Student: The target is bacterial formate dehydrogenase: MSGAEPALTYEDEHLIAMAHQIAANMPVDQDVRERMAIHLRTFWTPVMRDRLGSLAIAHPEMVIDDVRDALQRANEGVRR

The starting nanobody is: QVQLQESGGGLVQAGGSLRLSCAASGRSVSLMIVGWYRQAPGKERELVATILRSGSTNYADSVRGRFTIARDNAKNTVYLQMNSLNPEDTAVYYCNAIVFDGSTRTYLKYWGQGTQVTVSS

In silico complex, binder last:
């Protein structure tokens, strides 16, 4: 019996890939985590950020540290 | 559809090295996101290293510089080279893989059964 368990949807993987591409496009000699956090706060909805956060907790192998940290910064800085 | 088998664990003295293997069947490892986890008695399972489909790697701070994850597509295997081992590295090591399944149109996660690594002082 195969030991597969459901992990994430195709749309979820696309969300992660999008976050990684945005981080990869930032200058590497800059504070990538802070610049990425500003981008997430400014251009991603709360729903998108919450989804990425849930994926990073459930599947940490899929989300790089810079994106995970940037997401935490973005969520801590959001005011209602 | 995918099976993962870890090997290469054992008893080693502190300062020594081991290479763990995660042999995959059913799909090419080039299509997988592969992680190595470890779990010591009484502790939570923790991610140690990952290799993305792009070949990008990431490591836990506790192993950075000592462990290397690598993929060998010809052998359909992912390795964890562990150098400068210390007793705190003692754990059961598991590999996992995340891969797209066309029939369900979702990503599935598979786990191996684990291999014991014991580092003596």
């Amino acid at each position: 019996m195969s030991g597969a368990e459901p992990a994430l949807t195709y749309e979820d993987e696309h969300l992660i890939a999008m976050a990684h591409q945005i981080a990869a496009n930032m200058p590497v000699d800059q504070d990538v985590r802070e610049r990425m956090a500003i981008h997430l706060r400014t251009f991603w909805t709360p729903v998108m950020r919450d989804r990425l956060g849930s994926l990073a907790i459930a599947h940490p192998e899929m989300v790089i540290d810079d994106v995970r940290d940037a997401l935490q910064r973005a969520n801590e800085g959001v005011r209602r | 559809q995918v099976q993962l088998q870890e090997s290469g664990g054992g008893l080693v003295q502190a300062g020594g090295s081991l290479r763990l293997s995660c042999a995959a069947s059913g799909r090419s490892v080039s299509l997988m996101i592969v992680g190595w986890y470890r779990q010591a008695p009484g502790k939570e399972r923790e991610l140690v290293a990952t290799i993305l489909r792009s070949g990008s790697t990431n490591y836990a701070d506790s192993v950075r510089g000592r462990f290397t994850i690598a993929r060998d597509n010809a052998k359909n295997t992912v390795y964890l080279q562990m150098n400068s081992l210390n007793p705190e590295d003692t754990a059961v090591y598991y590999c996992n893989a995340i891969v797209f399944d066309g029939s369900t149109r979702t990503y599935l996660k598979y786990w191996g059964q684990g291999t014991q690594v014991t580092v003596s002082s």

All structures and binding effects here are computed predictions, untested by experiment.

Numbering sequentially along each chain, binder Arg53 in CDR2 forms a salt bridge with target Glu13. Would Arg53 to Pro change predicted binding?

Tutor: Yes, it is predicted to bind far more weakly, with no reliable pose. Proline removes the charge pair and may also distort the loop.

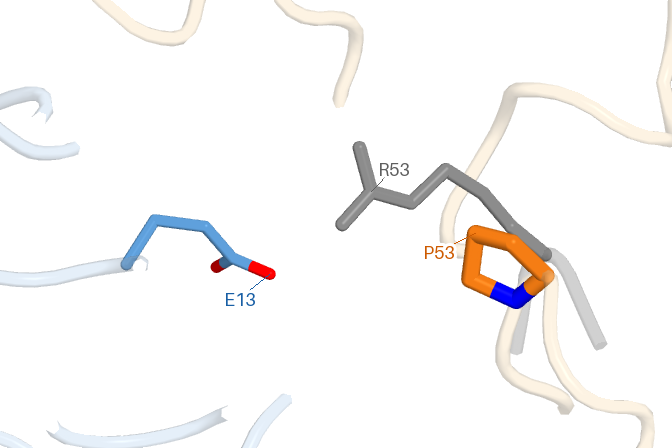
Arg53 to Pro beside target Glu13, with the old side chain gray, the new one orange and target residues blue. In every panel, a dashed line is a polar contact in that particular model; some don't hold up in repeat predictions, and the text doesn't count them.

Student: Binder Phe100 in CDR3 rests against target Tyr10. Is Phe100 to Gly an improvement or a regression?

Tutor: A large predicted improvement, and this variant becomes the baseline. Gly100 only grazes Tyr10, but the backbone of binder Gly102 gains a hydrogen bond to it. Losing the ring probably lets the loop settle closer.

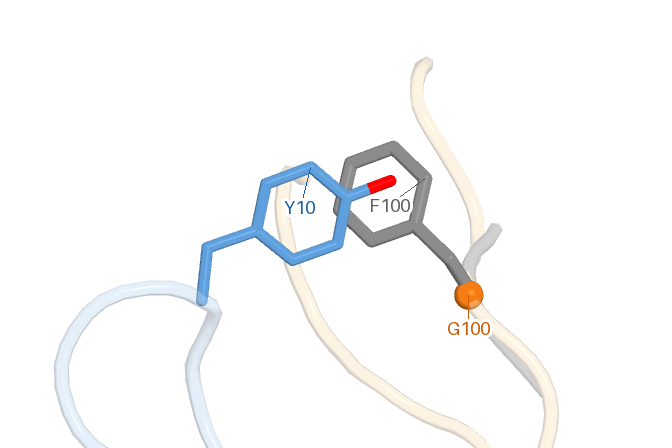
Phe100 to Gly beside target Tyr10.

Student: Binder Tyr107 in CDR3 pairs its backbone with target Ala7 and Leu8 and lies against Leu8, Tyr10 and Glu13. Does Tyr107 to Lys weaken or strengthen the modelled association?

Tutor: It weakens it greatly in the model, leaving no convincing pose. Lysine probably cannot replace the ring's broad packing surface.

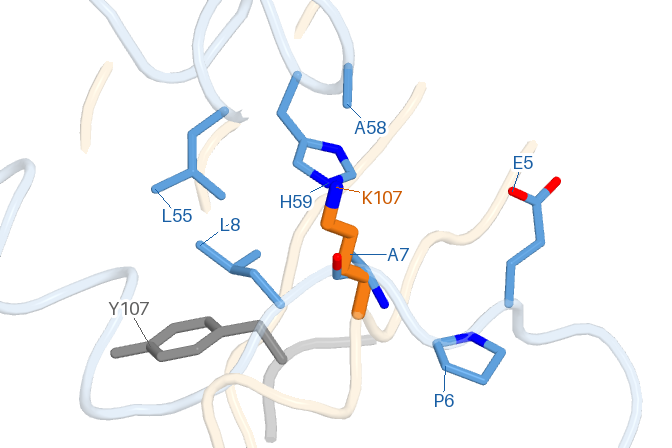
Tyr107 to Lys, overlaid on the baseline pose, near target Ala7, Leu8 and His59.

Student: Binder Leu52 in CDR2 touches target Met62, and Leu108 in CDR3 touches target Ala4. Do Leu52 to Arg and Leu108 to Gly push computed affinity up or down?

Tutor: Far down, by prediction, and no dependable complex emerges. Both remove a hydrophobic side chain from the interface, so either could be responsible.

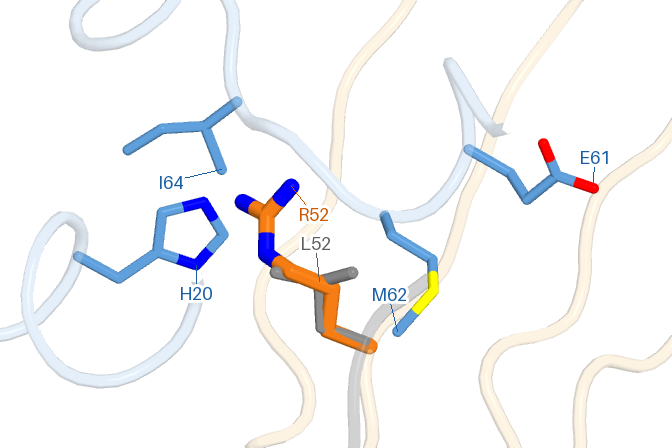
Leu52 to Arg, overlaid on the baseline pose, near target Glu61, Met62 and Ile64.

Student: Binder Thr104 in CDR3 has no stable contact. With Thr104 to Ile, plus Leu108 to Gly at the target Ala4 contact, is predicted binding weaker or stronger?

Tutor: Much weaker, the model predicts. The binder docks differently: Ile104 meets target His20, Ala23, Ala24, Val32 and Ile64, with a backbone hydrogen bond to Asp66, while Gly108 holds nothing. Leucine may help anchor the original pose, though this pair cannot establish that.

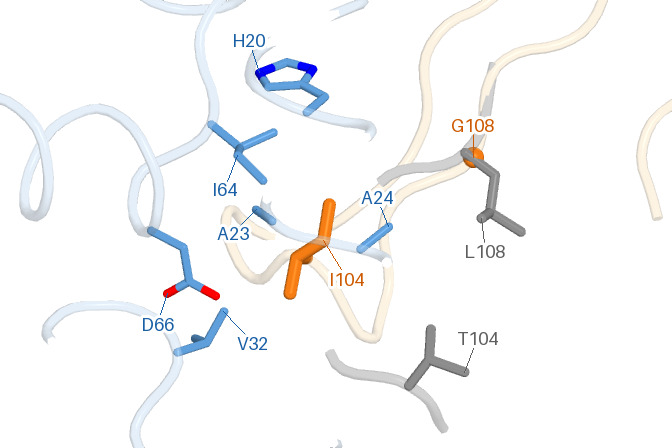
Thr104 to Ile and Leu108 to Gly, with the old binder overlaid on the new pose, near target His20, Val32 and Asp66.

Student: Binder Thr50 in CDR2 touches target Glu61 and hydrogen-bonds to its backbone, while Tyr107 covers target Leu8, Tyr10 and Glu13. Is binding expected to be tighter or looser with Thr50 to Ser and Tyr107 to Val?

Tutor: Far looser in the prediction, without a credible pose. Both side chains shrink, probably sacrificing packing, but their effects cannot be separated.

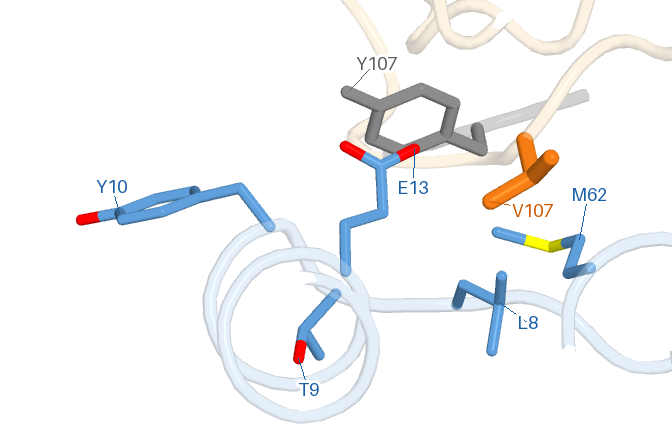
Tyr107 to Val near target Leu8, Tyr10 and Glu13.

Student: Would Thr50 to Asn and Leu108 to Lys, at the contacts with target Glu61 and Ala4, alter modelled binding?

Tutor: Yes, predicted binding is much weaker, and the placement is uncertain. Asparagine may miss threonine's hydrogen-bond geometry, or lysine may suit the nonpolar contact poorly.

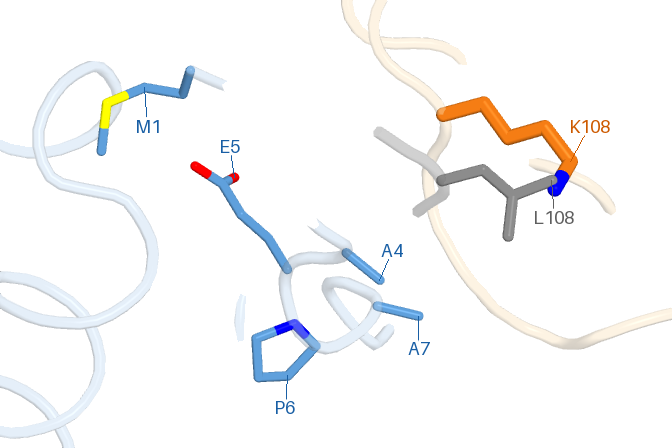
Leu108 to Lys near target Ala4, Glu5 and Pro6.

Student: Is Tyr107 to Arg, replacing the ring against target Leu8, Tyr10 and Glu13, an improvement or a regression?

Tutor: A large computed regression, with no trustworthy pose. Arginine could in principle pair with target Glu13, but aromatic packing seems to matter more.

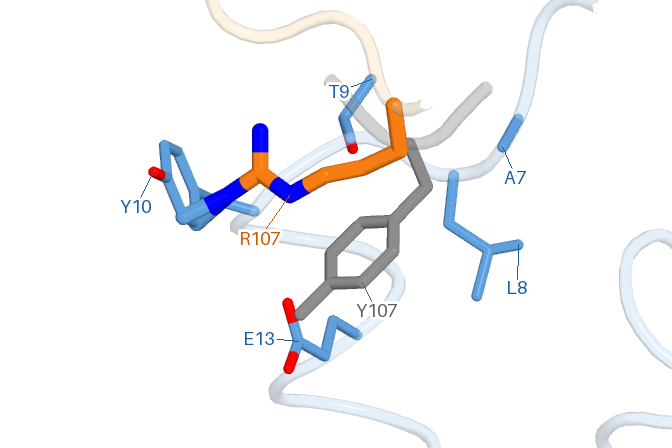
Tyr107 to Arg near target Leu8, Tyr10 and Glu13.

Student: Binder Arg53 pairs with target Glu13, and Arg105 in CDR3 holds target Tyr10 through packing and a backbone hydrogen bond. Do Arg53 to Ile and Arg105 to Lys weaken or strengthen the predicted association?

Tutor: They weaken it in the model. Lys105 keeps both Tyr10 contacts, whereas Ile53 makes no lasting contact. The lost salt bridge is a plausible cause, though not an isolated one.

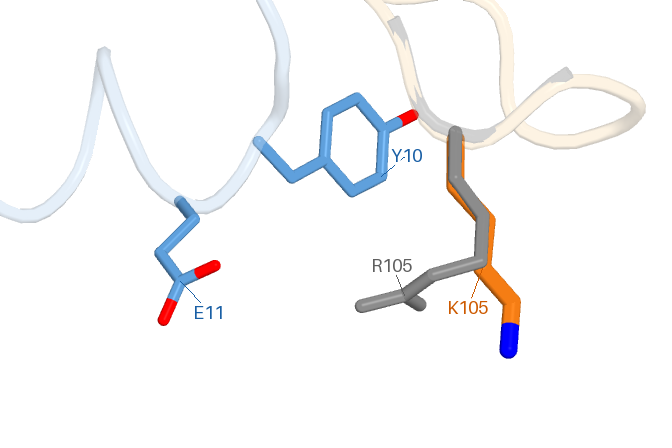
Arg105 to Lys beside target Tyr10 and Glu11.

Student: Binder Asn58 in CDR2 brushes target Asp65, and Asn96 in CDR3 hydrogen-bonds to target Glu61. Do Asn58 to Glu and Asn96 to Tyr move expected affinity up or down?

Tutor: Predicted affinity falls sharply, and no clear pose remains. Glutamate may repel Asp65, and tyrosine may crowd Glu61.

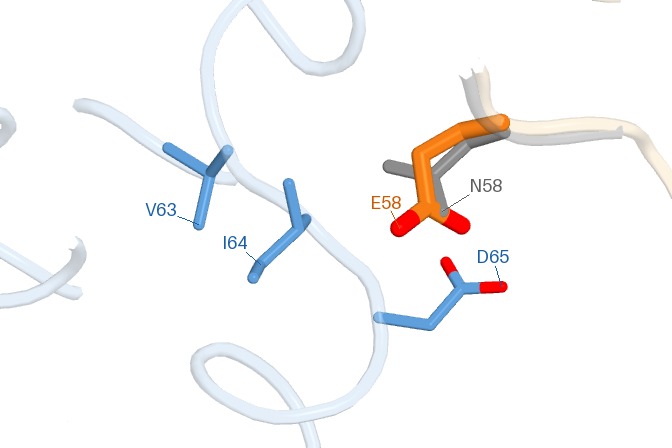
Asn58 to Glu, overlaid on the baseline pose, near target Ile64 and Asp65.

Student: Would Asn96 to His alone, at that hydrogen bond to target Glu61, make predicted binding weaker or stronger?

Tutor: Weaker, the model suggests. Histidine keeps the bond, and binder Asn58 and Lys109 gain polar contacts. However, binder Tyr37 loses its packing against target Glu61, Tyr107 its backbone bond to target Ala7, and Leu108 its contact with target Ala4. The larger ring seems to unseat other contacts.

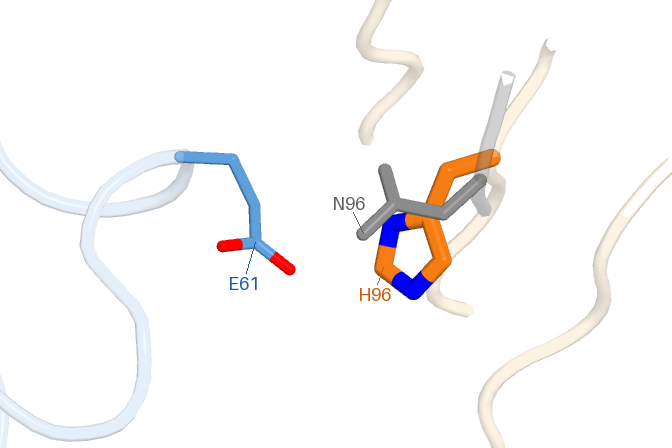
Asn96 to His beside target Glu61.

Student: Binder Thr106 in CDR3 skims target Leu8, Thr9 and Tyr10, while Leu108 touches target Ala4. Is modelled binding tighter or looser with Thr106 to Ile and Leu108 to Phe?

Tutor: Tighter, by prediction, so both join Gly100 in the baseline. Ile106 sits against target Pro6 and Thr9, and Phe108 spans target Ala4, Glu5 and Pro6. Larger nonpolar side chains probably cover this stretch better, though neither earns the credit alone.

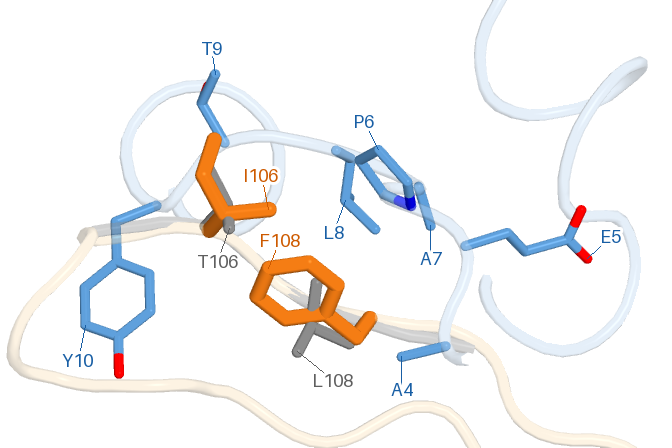
Thr106 to Ile and Leu108 to Phe along target Ala4 through Tyr10.

Student: Does Tyr107 to Met, at the contact with target Leu8, Tyr10 and Glu13, weaken or strengthen the computed association?

Tutor: It greatly weakens the modelled association. Methionine keeps the backbone pairing and touches Leu8 and Glu13, but not Tyr10. Binder Asp101 and Gly102 also lose their backbone bonds to Tyr10, and binder Arg105 its packing there. The ring at 107 may therefore organize the loop around target Tyr10.

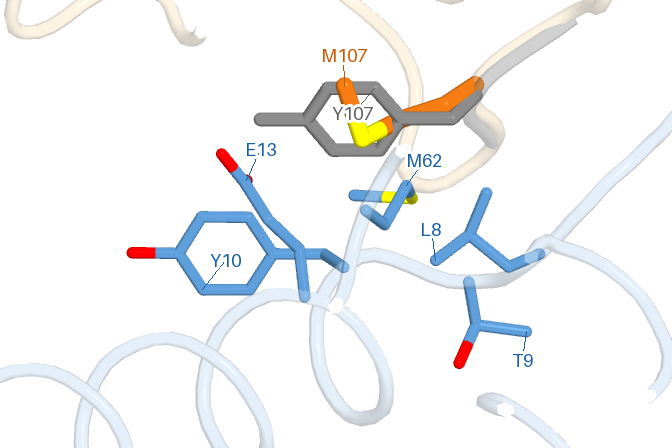
Tyr107 to Met near target Leu8, Tyr10 and Glu13.

Student: Binder Arg105 holds target Tyr10 and now also forms a salt bridge with target Glu11. Is Arg105 to Ile an improvement or a regression?

Tutor: A large predicted regression, with no reliable docking. Isoleucine lacks the reach and positive charge that arginine and lysine share, which may explain it.

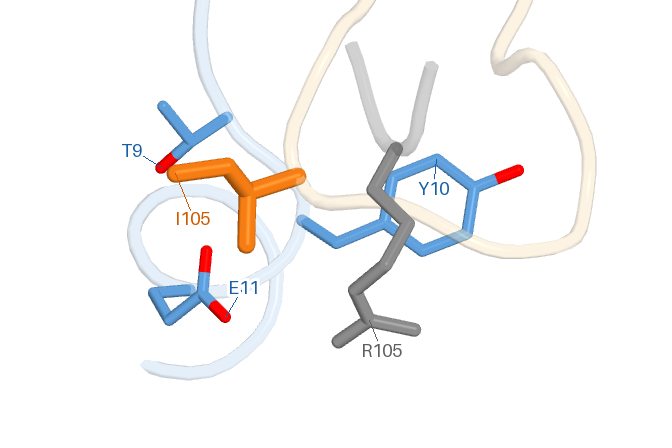
Arg105 to Ile, overlaid on the baseline pose, near target Tyr10 and Glu11.

Student: Binder Ile98 in CDR3 nestles against target Glu61 and Met62. Does Ile98 to Lys push predicted affinity up or down?

Tutor: Far down in the model, which finds no convincing arrangement. Despite the nearby glutamate, burying a charge in place of nonpolar packing is probably costly.

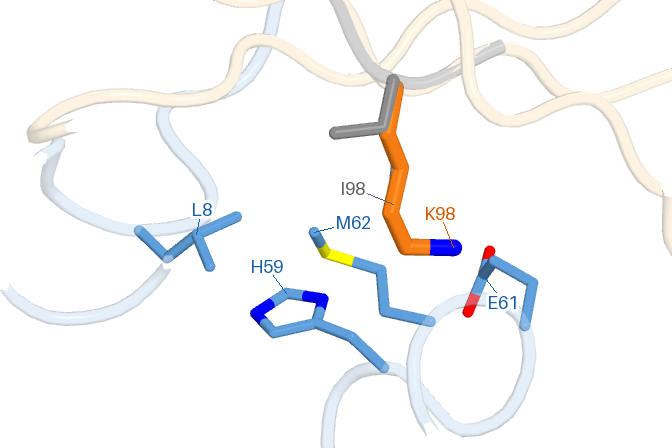
Ile98 to Lys, overlaid on the baseline pose, near target Glu61 and Met62.

Student: Binder Gly100 hardly reaches target Tyr10. Would Gly100 to Phe, restoring the starting residue, leave predicted binding weaker or stronger?

Tutor: It is expected to be much weaker, and the pose becomes uncertain. Phenylalanine now fares worse than glycine in two backgrounds, suggesting that the loop needs room or flexibility here.

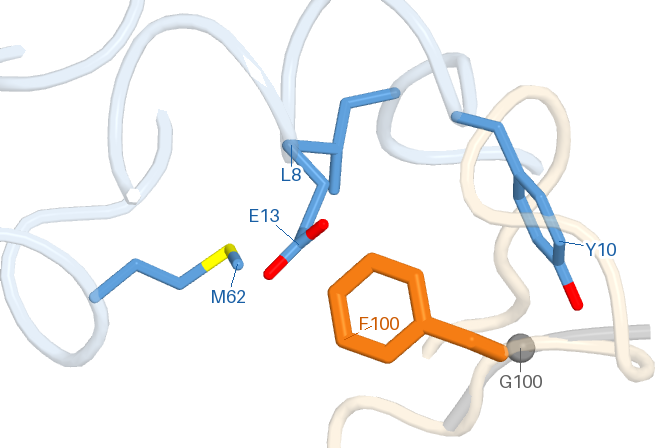
Gly100 to Phe, overlaid on the baseline pose, near target Tyr10 and Glu13.

Student: At those same contacts with target Glu61, Met62 and Tyr10, do Ile98 to Phe and Gly100 to Arg make modelled binding tighter or looser?

Tutor: Looser, as computed. Phe98 additionally reaches target Ala7, Leu8 and His59, and Arg100 lies against target Tyr10. But binder Ile33 loses packing and Thr50 a hydrogen bond at target Glu61, while binder Lys109 loses its bond to target His59. Added bulk may displace established contacts.

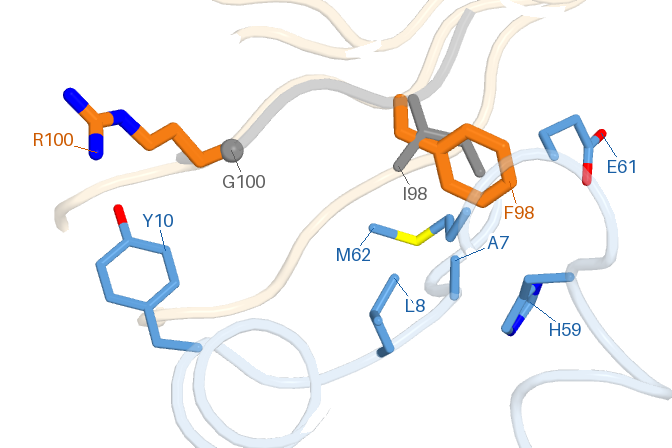
Ile98 to Phe and Gly100 to Arg near target Tyr10, His59, Glu61 and Met62.

Student: Binder Tyr107 covers target Leu8, Tyr10 and Glu13, and Tyr110 in CDR3 touches target Ala4. Would Tyr107 to Asn and Tyr110 to Lys change computed binding?

Tutor: Yes, it is predicted to be far weaker, with no credible complex. Two aromatic contacts disappear together, and either loss could matter.

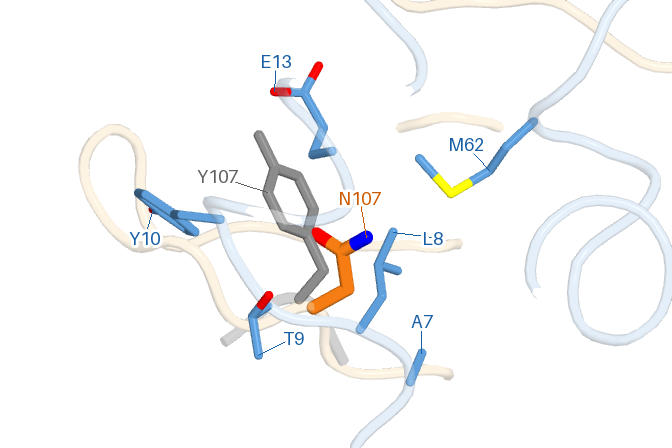
Tyr107 to Asn, overlaid on the baseline pose, near target Leu8, Tyr10 and Glu13.

Student: Binder Phe108 spans target Ala4 through Pro6. Is Phe108 to Trp, with the same Tyr107 to Asn substitution, an improvement or a regression?

Tutor: A large modelled regression. Trp108 keeps the same partners. Asn107 retains the backbone pairing, touches target Leu8 and Tyr10, and hydrogen-bonds to Glu13 and the Leu8 backbone. These contacts do not explain the drop, although it matches the other variants lacking Tyr107.

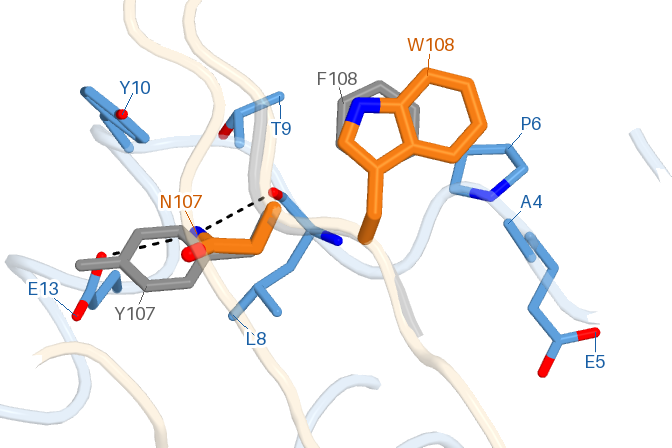
Tyr107 to Asn and Phe108 to Trp near target Ala4, Pro6, Leu8, Tyr10 and Glu13.

Student: Which design is best overall?

Tutor: The one carrying Phe100 to Gly, Thr106 to Ile and Leu108 to Phe. It is predicted to bind far better than the start, with moderate confidence in its interface: QVQLQESGGGLVQAGGSLRLSCAASGRSVSLMIVGWYRQAPGKERELVATILRSGSTNYADSVRGRFTIARDNAKNTVYLQMNSLNPEDTAVYYCNAIVGDGSTRIYFKYWGQGTQVTVSS

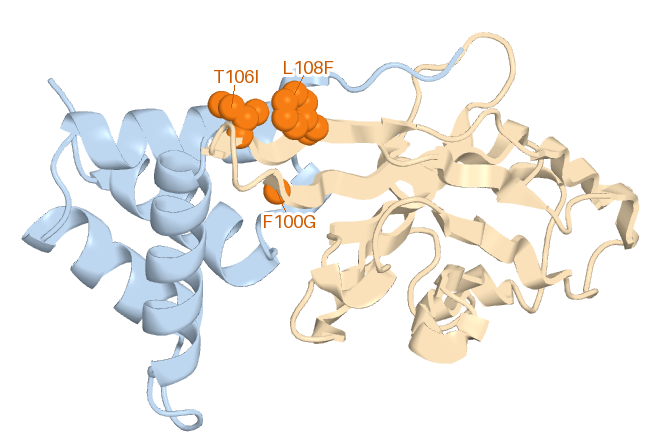
The final complex, with the target pale blue, the binder pale orange and the substituted side chains as orange spheres.

Student: What does this target want from a binder?

Tutor: The predictions favor a CDR3 that pairs its backbone with the target's Glu5 to Tyr10 stretch. Binder Tyr107 is central, flanked by nonpolar Ile106 and Phe108, with glycine at 100 and a long, positive side chain at 105.

They also favor surrounding target Glu61 with hydrogen bonds from binder Tyr37, Thr50 and Asn96 and a salt bridge from Lys109, while binder Ile33, Leu52 and Ile98 cover target Met62. Binder Asn58 and Arg64 hold target Asp65. Binder Arg53 seems worth keeping, although its salt bridge is absent from the final model.

They disfavor replacing Tyr107, adding bulk at 96 or 100, or putting lysine at 98, proline at 53 or isoleucine at 105. Shrinking or charging 108 also looks risky, though that evidence comes only from paired substitutions.